# Stepwise mutation of a nanobody against a nucleotidyltransferase domain

The target was a nucleotidyltransferase domain-containing protein from Saprospirales.

Target sequence: MEKSIHNDPLIKKLGEYFDNQPIVKVYLFGSFAKHKQREDSDIDLYVEFDPNVPIGLEYVKIYLDLKELTGREVDLVTEKSISKYIKSRVEKEKILIYERKAA

Starting nanobody, numbered sequentially along the chain: EVQLVESGGGLVQPGGSLRLSCAASGFTGSPDIMAWFRQAPGKEREFVAESWRGSEPSYGASVVGRFTMSRDDSKNTVYLQMNSLRAEDTAVYYCAAVELIGGRISGPYWGQGTLVTVSS

Predicted complex (target, then binder):
């Protein structure tokens, strides 16, 4: 039986991390979203931050934390940083892996 | 070589205004994130304002409505207009910049700071 990406131990670990961050949604894209990842593949994440929280340099801290947690190179993009050239590809490939529940 | 140089600090009376500048050089283009932080004696560095390229600035709760950040990307310079200054605004003000390349991060780069003193 093929394992769902949502049941992957890595995805669960990331979700626990995101619970402690000003993050509303996270999507996976790239090789992981297409189930073509290798042991050394980068992990590609599209992140939606809480719009009421100034992120500032927290973006850098989150990036570094994710590299440590995954043991991989991380491509971390957000609406404000995503290039117009990959936006349609991301929209086509993205898989929701985290969403903060409303209080 | 990346450099950030703050200027415009000084002594001002409560209720007064100051305008800070931060000139950024050594980046291949405009930095993706420019920000202002401040540190008062005996306190931790506090977020003041940030501006992502192409987006409206965001502000810390203690300064919203009184401070206005702006960017001049043609000069790689950001400004902080500080109005209705209070004694609690006394601090060294720091400029910071971050460059994002394909999801990778360069920085944060910090300036040396400019002192703002609000006193009667």
């Amino acid at each position: 039986m093929e394992k769902s990406i949502h049941n992957d131990p890595l995805i669960k670990k990331l979700g626990e991390y995101f619970d402690n961050q000003p993050i509303v949604k996270v999507y996976l894209f790239g090789s992981f979203a297409k189930h073509k990842q290798r042991e050394d593949s980068d992990i590609d994440l599209y992140v939606e931050f809480d719009p009421n929280v100034p992120i500032g340099l927290e973006y850098v801290k989150i990036y570094l934390d994710l590299k440590e947690l995954t043991g991989r190179e991380v491509d971390l993009v957000t609406e404000k940083s995503i290039s117009k050239y990959i936006k349609s590809r991301v929209e086509k490939e993205k898989i929701l892996i985290y969403e903060r529940k409303a209080a | 070589e990346v450099q950030l140089v703050e200027s415009g600090g000084g002594l001002v009376q409560p209720g007064g205004s100051l305008r800070l500048s931060c000139a950024a050089s050594g980046f291949t283009g405009s930095p993706d994130i420019m920000a202002w932080f401040r540190q008062a004696p005996g306190k931790e560095r506090e977020f003041v304002a940030e501006s992502w390229r192409g987006s409206e600035p965001s502000y810390g709760a203690s300064v919203v409505g009184r401070f206005t950040m702006s960017r001049d990307d043609s000069k790689n310079t950001v400004y902080l207009q500080m109005n209705s200054l209070r004694a609690e605004d006394t601090a060294v003000y720091y400029c910071a910049a971050v460059e994002l390349i394909g999801g990778r991060i360069s920085g944060p780069y910090w300036g040396q700071g400019t002192l703002v003193t609000v006193s009667s």

All structures and all gains or losses in binding were computed, and none was checked by experiment.

## 1. Position 52

We began in the binder's CDR2, changing tryptophan 52 to glutamate. The tryptophan had rested against the target's Tyr59, Thr78 and Lys80.

The mutation was predicted to impair binding, so the starting design remained the template, our best design so far. The variant could not be placed reliably on the target. Presumably a small, charged side chain could not replace the broad ring, even with a lysine nearby.

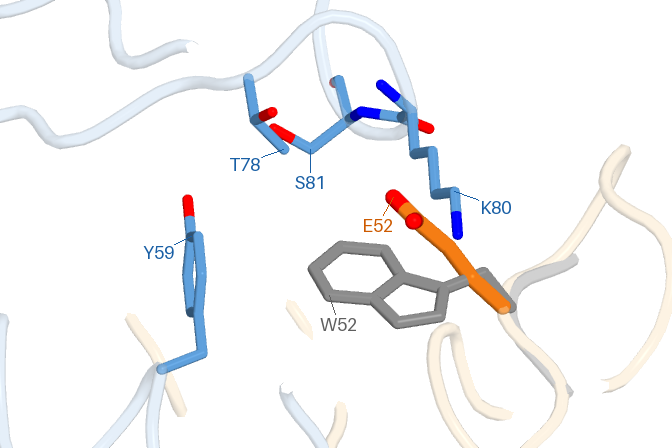
Tryptophan 52 to glutamate, overlaid on the earlier pose near Tyr59, Thr78, Lys80 and Ser81, with the old side chain gray, the new one orange and target residues blue. The close-ups each come from a single predicted structure, whose polar contacts are dashed; only those that persist from model to model count as bonds in the text.

## 2. Positions 56 and 58

Next came two CDR2 mutations, glutamate 56 to serine and serine 58 to methionine. The glutamate had no lasting contact with the target, and the serine only grazed its Pro54.

The pair ranked higher and became the template. Ser56 also stayed clear of the target, but Met58 lay along its Asn52, Val53 and Pro54, and the binder's Ile33 now met target Gly56. A longer, nonpolar side chain plausibly covered this loop better, although neither mutation was tried alone.

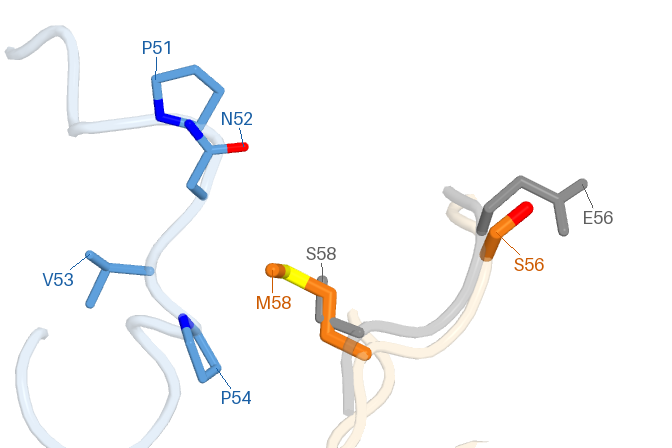
Serine 58 to methionine and glutamate 56 to serine, with target Pro51, Asn52, Val53 and Pro54.

## 3. Position 105

Moving to CDR3, we changed isoleucine 105 to valine. The isoleucine had sat against Tyr59, Val60 and Tyr63 on a target helix.

Predicted binding improved greatly, and the valine was carried forward. It touched the same residues, so the contacts alone did not explain the gain. Perhaps being one methyl group smaller let it fit more comfortably against the tyrosines.

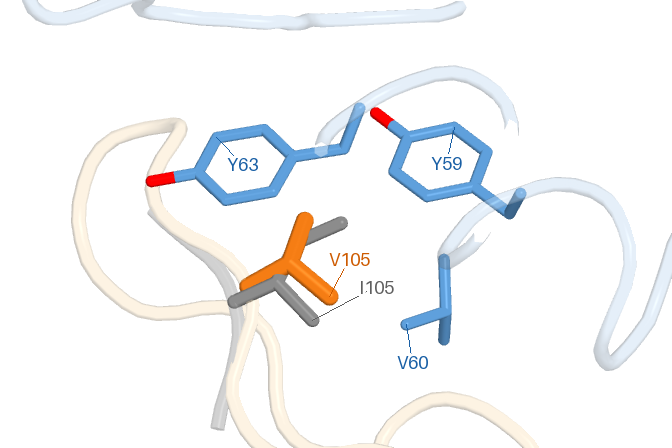
Isoleucine 105 to valine, with target Tyr59, Val60 and Tyr63.

## 4. Positions 100 and 105

This step combined leucine 100 to tyrosine with valine 105 to isoleucine, both in CDR3. The leucine had leaned on target Tyr59, and the valine on Tyr59, Val60 and Tyr63.

The variant ranked far lower and was set aside. Ile105 kept the same partners, while Tyr100 left Tyr59, touched target Ser81 and hydrogen-bonded to Asp75. The binder's Gly103 lost its backbone hydrogen bond with target Leu76, and Met58 slipped off target Asn52 and Val53. Added bulk may have displaced the loop, but this step could not separate the two mutations.

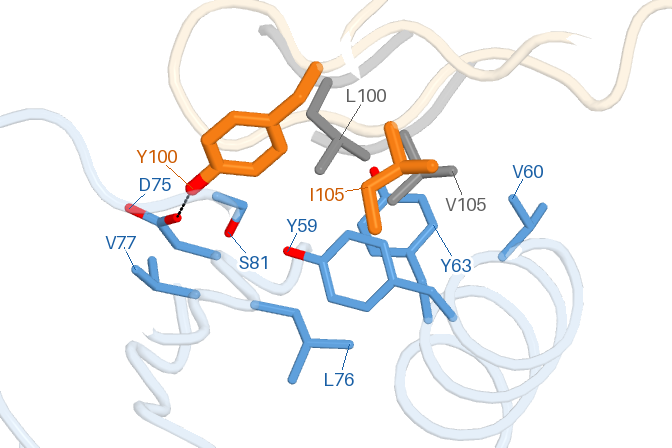
Leucine 100 to tyrosine and valine 105 to isoleucine, with target Tyr59, Val60, Tyr63, Asp75, Leu76, Val77 and Ser81.

## 5. Position 52

Here we changed tryptophan 52 to asparagine, replacing the ring that covered target Tyr59, Thr78 and Lys80.

A large loss of binding was predicted, and the template stood. Asn52 instead met target Gly56 and hydrogen-bonded to the backbone of Ile55. The binder shifted, with its Phe47 and Glu50 leaving target Pro54 for Leu57. This suggested that the tryptophan helped hold the whole pose in place.

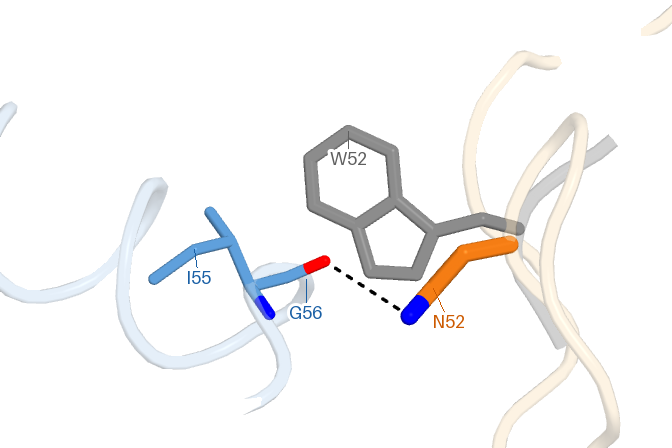
Tryptophan 52 to asparagine near target Ile55 and Gly56, with the old binder overlaid on the new pose.

## 6. Position 33

In CDR1, we changed isoleucine 33 to phenylalanine. The isoleucine had rested on target Gly56.

This design ranked lower, and we kept the template. Phe33 reached both Gly56 and Leu57 of the target, but the binder's Trp52 lost touch with target Thr78. The ring may have been too large to fit without disturbing its neighbors.

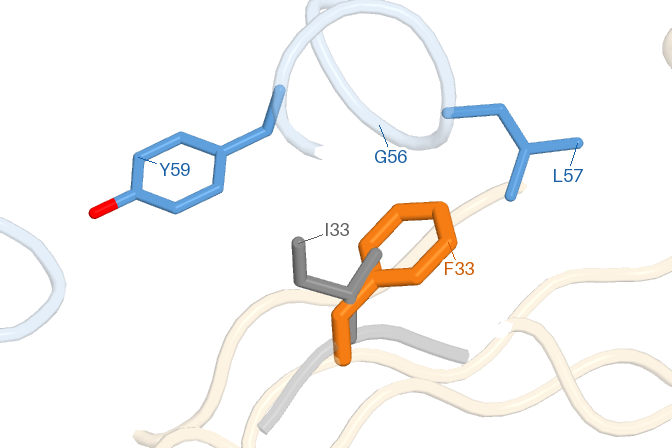
Isoleucine 33 to phenylalanine, with target Gly56, Leu57 and Tyr59.

## 7. Position 100

We then tried leucine 100 to tyrosine by itself, at the CDR3 contact with target Tyr59.

The mutation was predicted to impair binding severely and was dropped. Tyr100 touched target Tyr59 and Ser81 and hydrogen-bonded to the backbone of Leu76. Meanwhile, the binder's Arg104 lost its contact with target Tyr63 and its hydrogen bond to the Val74 backbone. As in step 4, the tyrosine's new bond apparently came at the expense of contacts elsewhere in the loop.

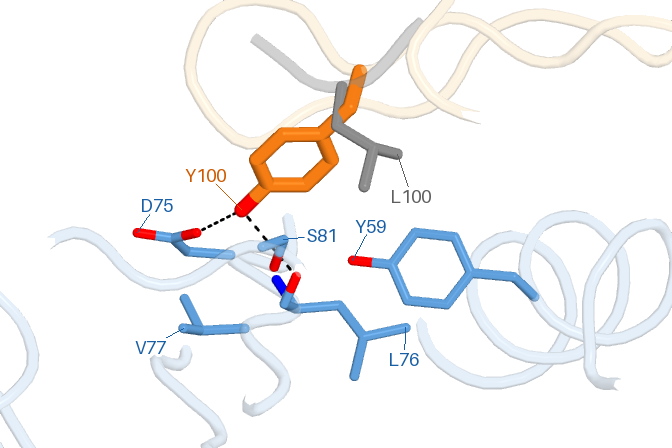
Leucine 100 to tyrosine, with target Tyr59, Asp75, Leu76, Val77 and Ser81.

## 8. Position 98

Near the start of CDR3, we changed valine 98 to isoleucine. The valine had touched target Val60.

The mutation was predicted to improve binding, and this design became the template. Ile98 kept Val60 and also reached target Gly56 and Leu57. The extra methyl group probably filled spare room against the nonpolar helix surface while preserving the branched shape.

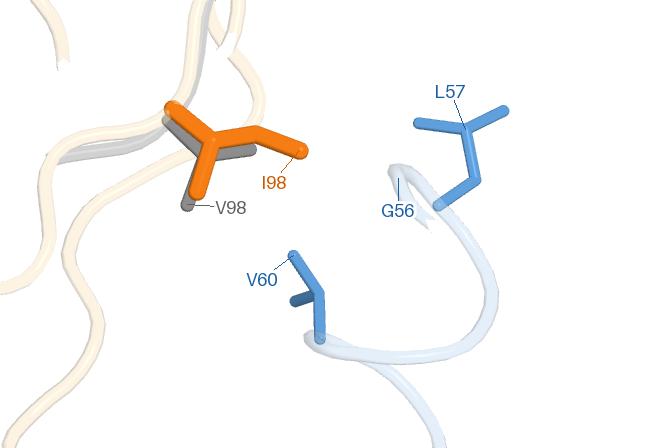
Valine 98 to isoleucine, with target Gly56, Leu57 and Val60.

## 9. Position 103

Our next mutation was glycine 103 to leucine. This CDR3 glycine had formed a backbone-to-backbone hydrogen bond with Leu76, in a target strand.

The variant ranked far below the template and was discarded. Leu103 touched target Asp75 and Val77, but the bond to Leu76 disappeared, as did the one from the binder's Arg104 to target Val74. Glycine's small size and backbone freedom probably allowed the loop to lie close to the strand.

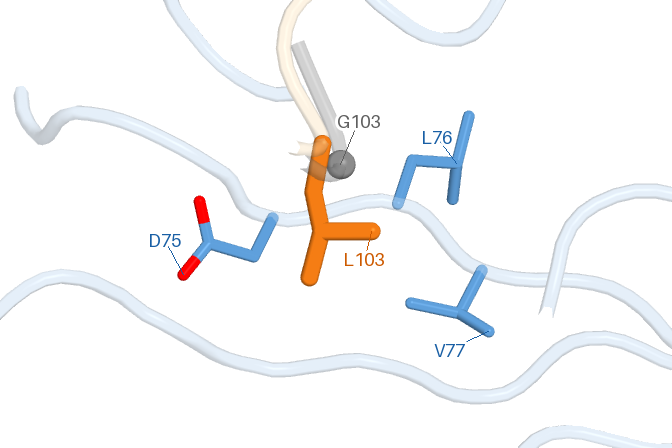
Glycine 103 to leucine, with target Asp75, Leu76 and Val77.

## 10. Position 105

With Ile98 now in the binder, we changed valine 105 to isoleucine, again facing target Tyr59, Val60 and Tyr63.

Predicted binding was impaired, so the valine stayed. The isoleucine had the same partners, leaving no contact change to explain the result. The direction agreed with step 3 and suggested limited room at this spot.

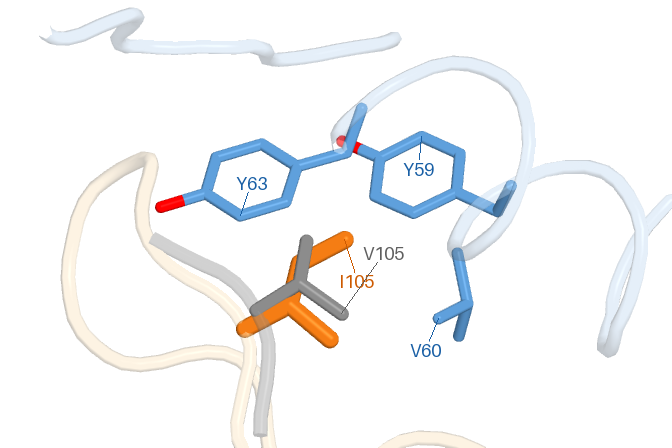
Valine 105 to isoleucine, with target Tyr59, Val60 and Tyr63.

## 11. Position 108

Further along CDR3, we changed proline 108 to alanine. The proline ring had nestled against target Leu57 and Val60.

The alanine variant ranked lower, leaving the template unchanged. Ala108 only brushed Val60, and the binder's Arg104 lost its hydrogen bond to target Val74. Proline likely supplied both nonpolar surface and a stiff backbone that steadied the loop.

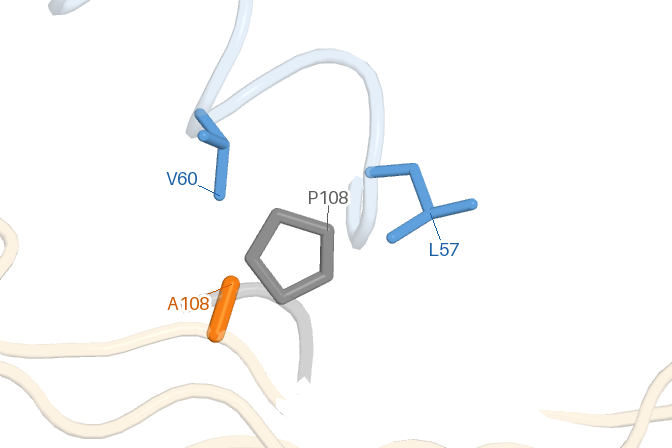
Proline 108 to alanine, with target Leu57 and Val60.

## 12. Position 103

We next changed glycine 103 to proline, where the binder's backbone paired with target Leu76.

Binding was predicted to be greatly impaired, and the glycine was retained. Pro103 touched target Asp75, and its backbone hydrogen-bonded to Tyr63, but the bonds to Leu76 and from the binder's Arg104 to Val74 were gone. Proline is rigid and lacks an amide hydrogen. Since leucine had broken the same bonds, however, the shared problem was probably the loss of glycine itself.

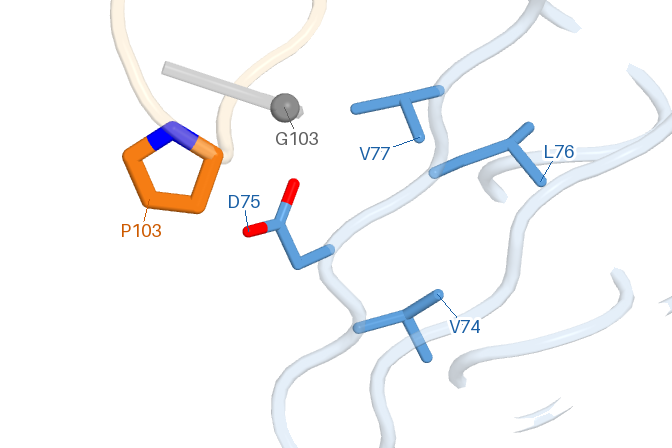
Glycine 103 to proline, with target Val74, Asp75, Leu76 and Val77.

## 13. Positions 55 and 98

This step paired serine 55 to threonine in CDR2 with isoleucine 98 to glutamate in CDR3. The serine had skimmed target Lys80, and the isoleucine had covered Gly56, Leu57 and Val60.

Together they ranked far lower, and neither was kept. Thr55 still only skimmed Lys80. Glu98 left Gly56, kept Leu57 and Val60, and hydrogen-bonded to the Val60 backbone. The binder's Ile33 moved from target Gly56 to Tyr59, while its Phe37 and Phe47 met Gly56. Burying a charge against nonpolar residues was the likelier cause, though it was not tested separately.

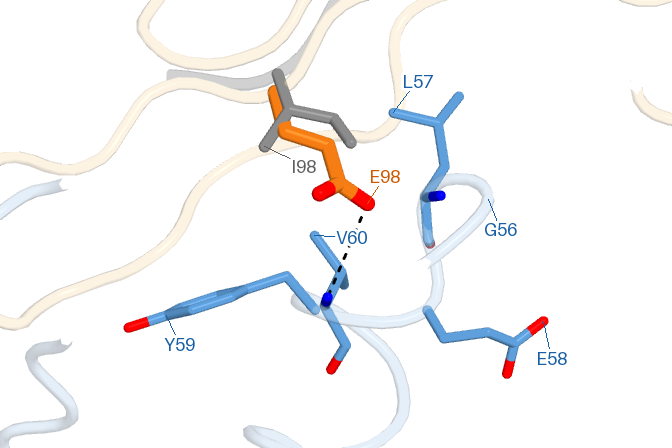
Isoleucine 98 to glutamate, with target Gly56, Leu57, Glu58, Tyr59 and Val60.

## 14. Position 98

At the same spot, over target Gly56, Leu57 and Val60, we changed isoleucine 98 to methionine.

The prediction was for much poorer binding, so the isoleucine remained. Met98 touched the same residues, and the contacts offered no explanation. Possibly a flexible, unbranched chain filled the space less snugly than a compact, branched one.

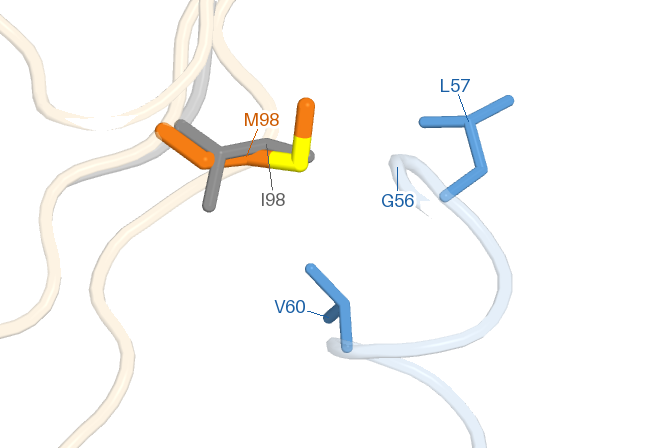
Isoleucine 98 to methionine, with target Gly56, Leu57 and Val60.

## 15. Position 52

Back in CDR2, we changed tryptophan 52 to isoleucine, opposite target Tyr59, Thr78 and Lys80.

This variant ranked much lower and was not adopted. Ile52 reached only Lys80. The binder's Ile33 gained target Tyr59, and its Ser55 hydrogen-bonded to Lys80, without making up the difference. With charged, polar and aliphatic replacements all ranking lower, the breadth of the aromatic ring seemed to be what mattered.

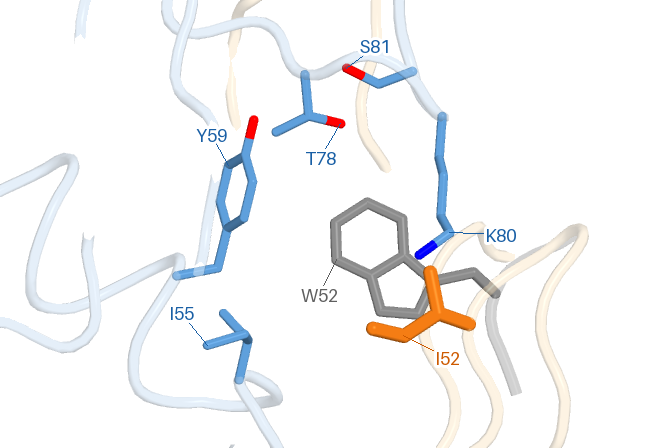
Tryptophan 52 to isoleucine, with target Ile55, Tyr59, Thr78, Lys80 and Ser81.

## 16. Position 33

We revisited isoleucine 33 to phenylalanine, the CDR1 contact with target Gly56, now in the template carrying Ile98.

It was predicted to impair binding, and the template held. Phe33 touched target Gly56 and Leu57, and the binder's Trp52 gained target Ser81. But Ile98 lost target Gly56, and Arg104 lost target Tyr63. The ring may have competed with Ile98 for space.

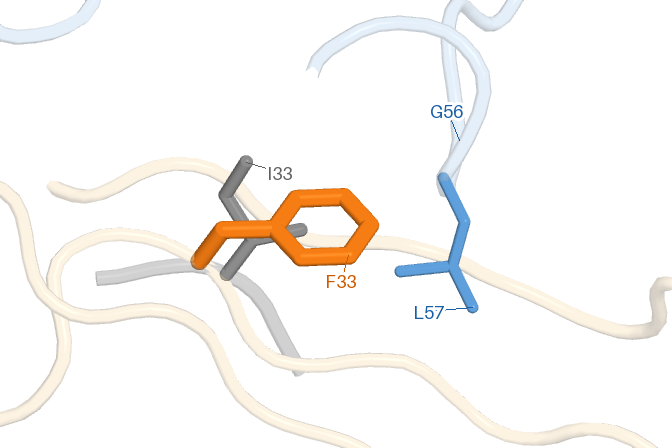
Isoleucine 33 to phenylalanine, with target Gly56 and Leu57.

## 17. Positions 102 and 108

In CDR3, we combined glycine 102 to proline with proline 108 to threonine. The glycine had been just within reach of target Asp75, and the proline had rested on Leu57 and Val60.

The combination ranked far lower, and we stayed with the template. Pro102 remained marginal at Asp75, Thr108 only grazed Leu57 and Val60, and the binder's Arg104 lost its bond to target Val74. This resembled step 11, although either mutation could have distorted the loop.

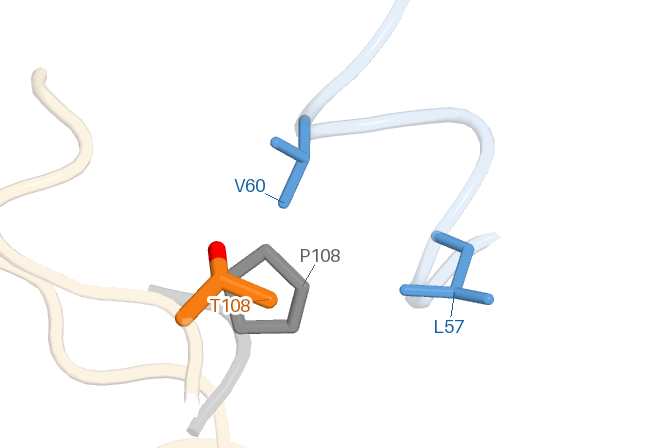
Proline 108 to threonine, with target Leu57 and Val60.

## The resulting design

The best design was the template from step 8. It carried glutamate 56 to serine, serine 58 to methionine, valine 98 to isoleucine and isoleucine 105 to valine. It ranked far above the start, and its interface was predicted with confidence.

Final sequence: EVQLVESGGGLVQPGGSLRLSCAASGFTGSPDIMAWFRQAPGKEREFVAESWRGSSPMYGASVVGRFTMSRDDSKNTVYLQMNSLRAEDTAVYYCAAIELIGGRVSGPYWGQGTLVTVSS

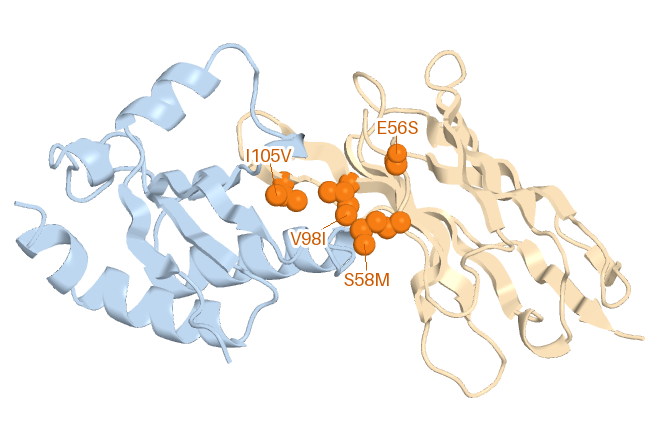
The whole final complex, with the target pale blue, the binder pale orange and the side chains that differ from the start as orange spheres.

## What the predictions favored

On the target helix from Gly56 to Tyr63, the predictions favored closely sized nonpolar side chains in the binder: isoleucine at 33 and 98, leucine at 100, valine at 105 and proline at 108. Framework residues Phe37 and Trp110 also covered target Leu57, though they were never varied.

In CDR2, the favored design kept Trp52 across target Tyr59, Thr78 and Lys80, and laid Met58 along the loop from Asn52 to Pro54. The binder's Phe47 and Glu50 also touched Pro54, with Glu50 hydrogen-bonding to the backbone of target Ile55 and Gly56.

Along the target strand, the predictions favored glycine at binder position 103, paired with Leu76. Beside it, Arg104 formed salt bridges with target Asp42, Glu73 and Asp75. The arginine was never mutated, but its hydrogen bond to the Val74 backbone vanished in several lower-ranking designs.

The changes to avoid, by these predictions, were smaller residues at 52, aromatic rings at 33 or 100, methionine and probably a charge at 98, extra bulk at 105, and replacement of Gly103 or Pro108. New hydrogen bonds did not rescue designs that gave up existing packing or backbone pairing.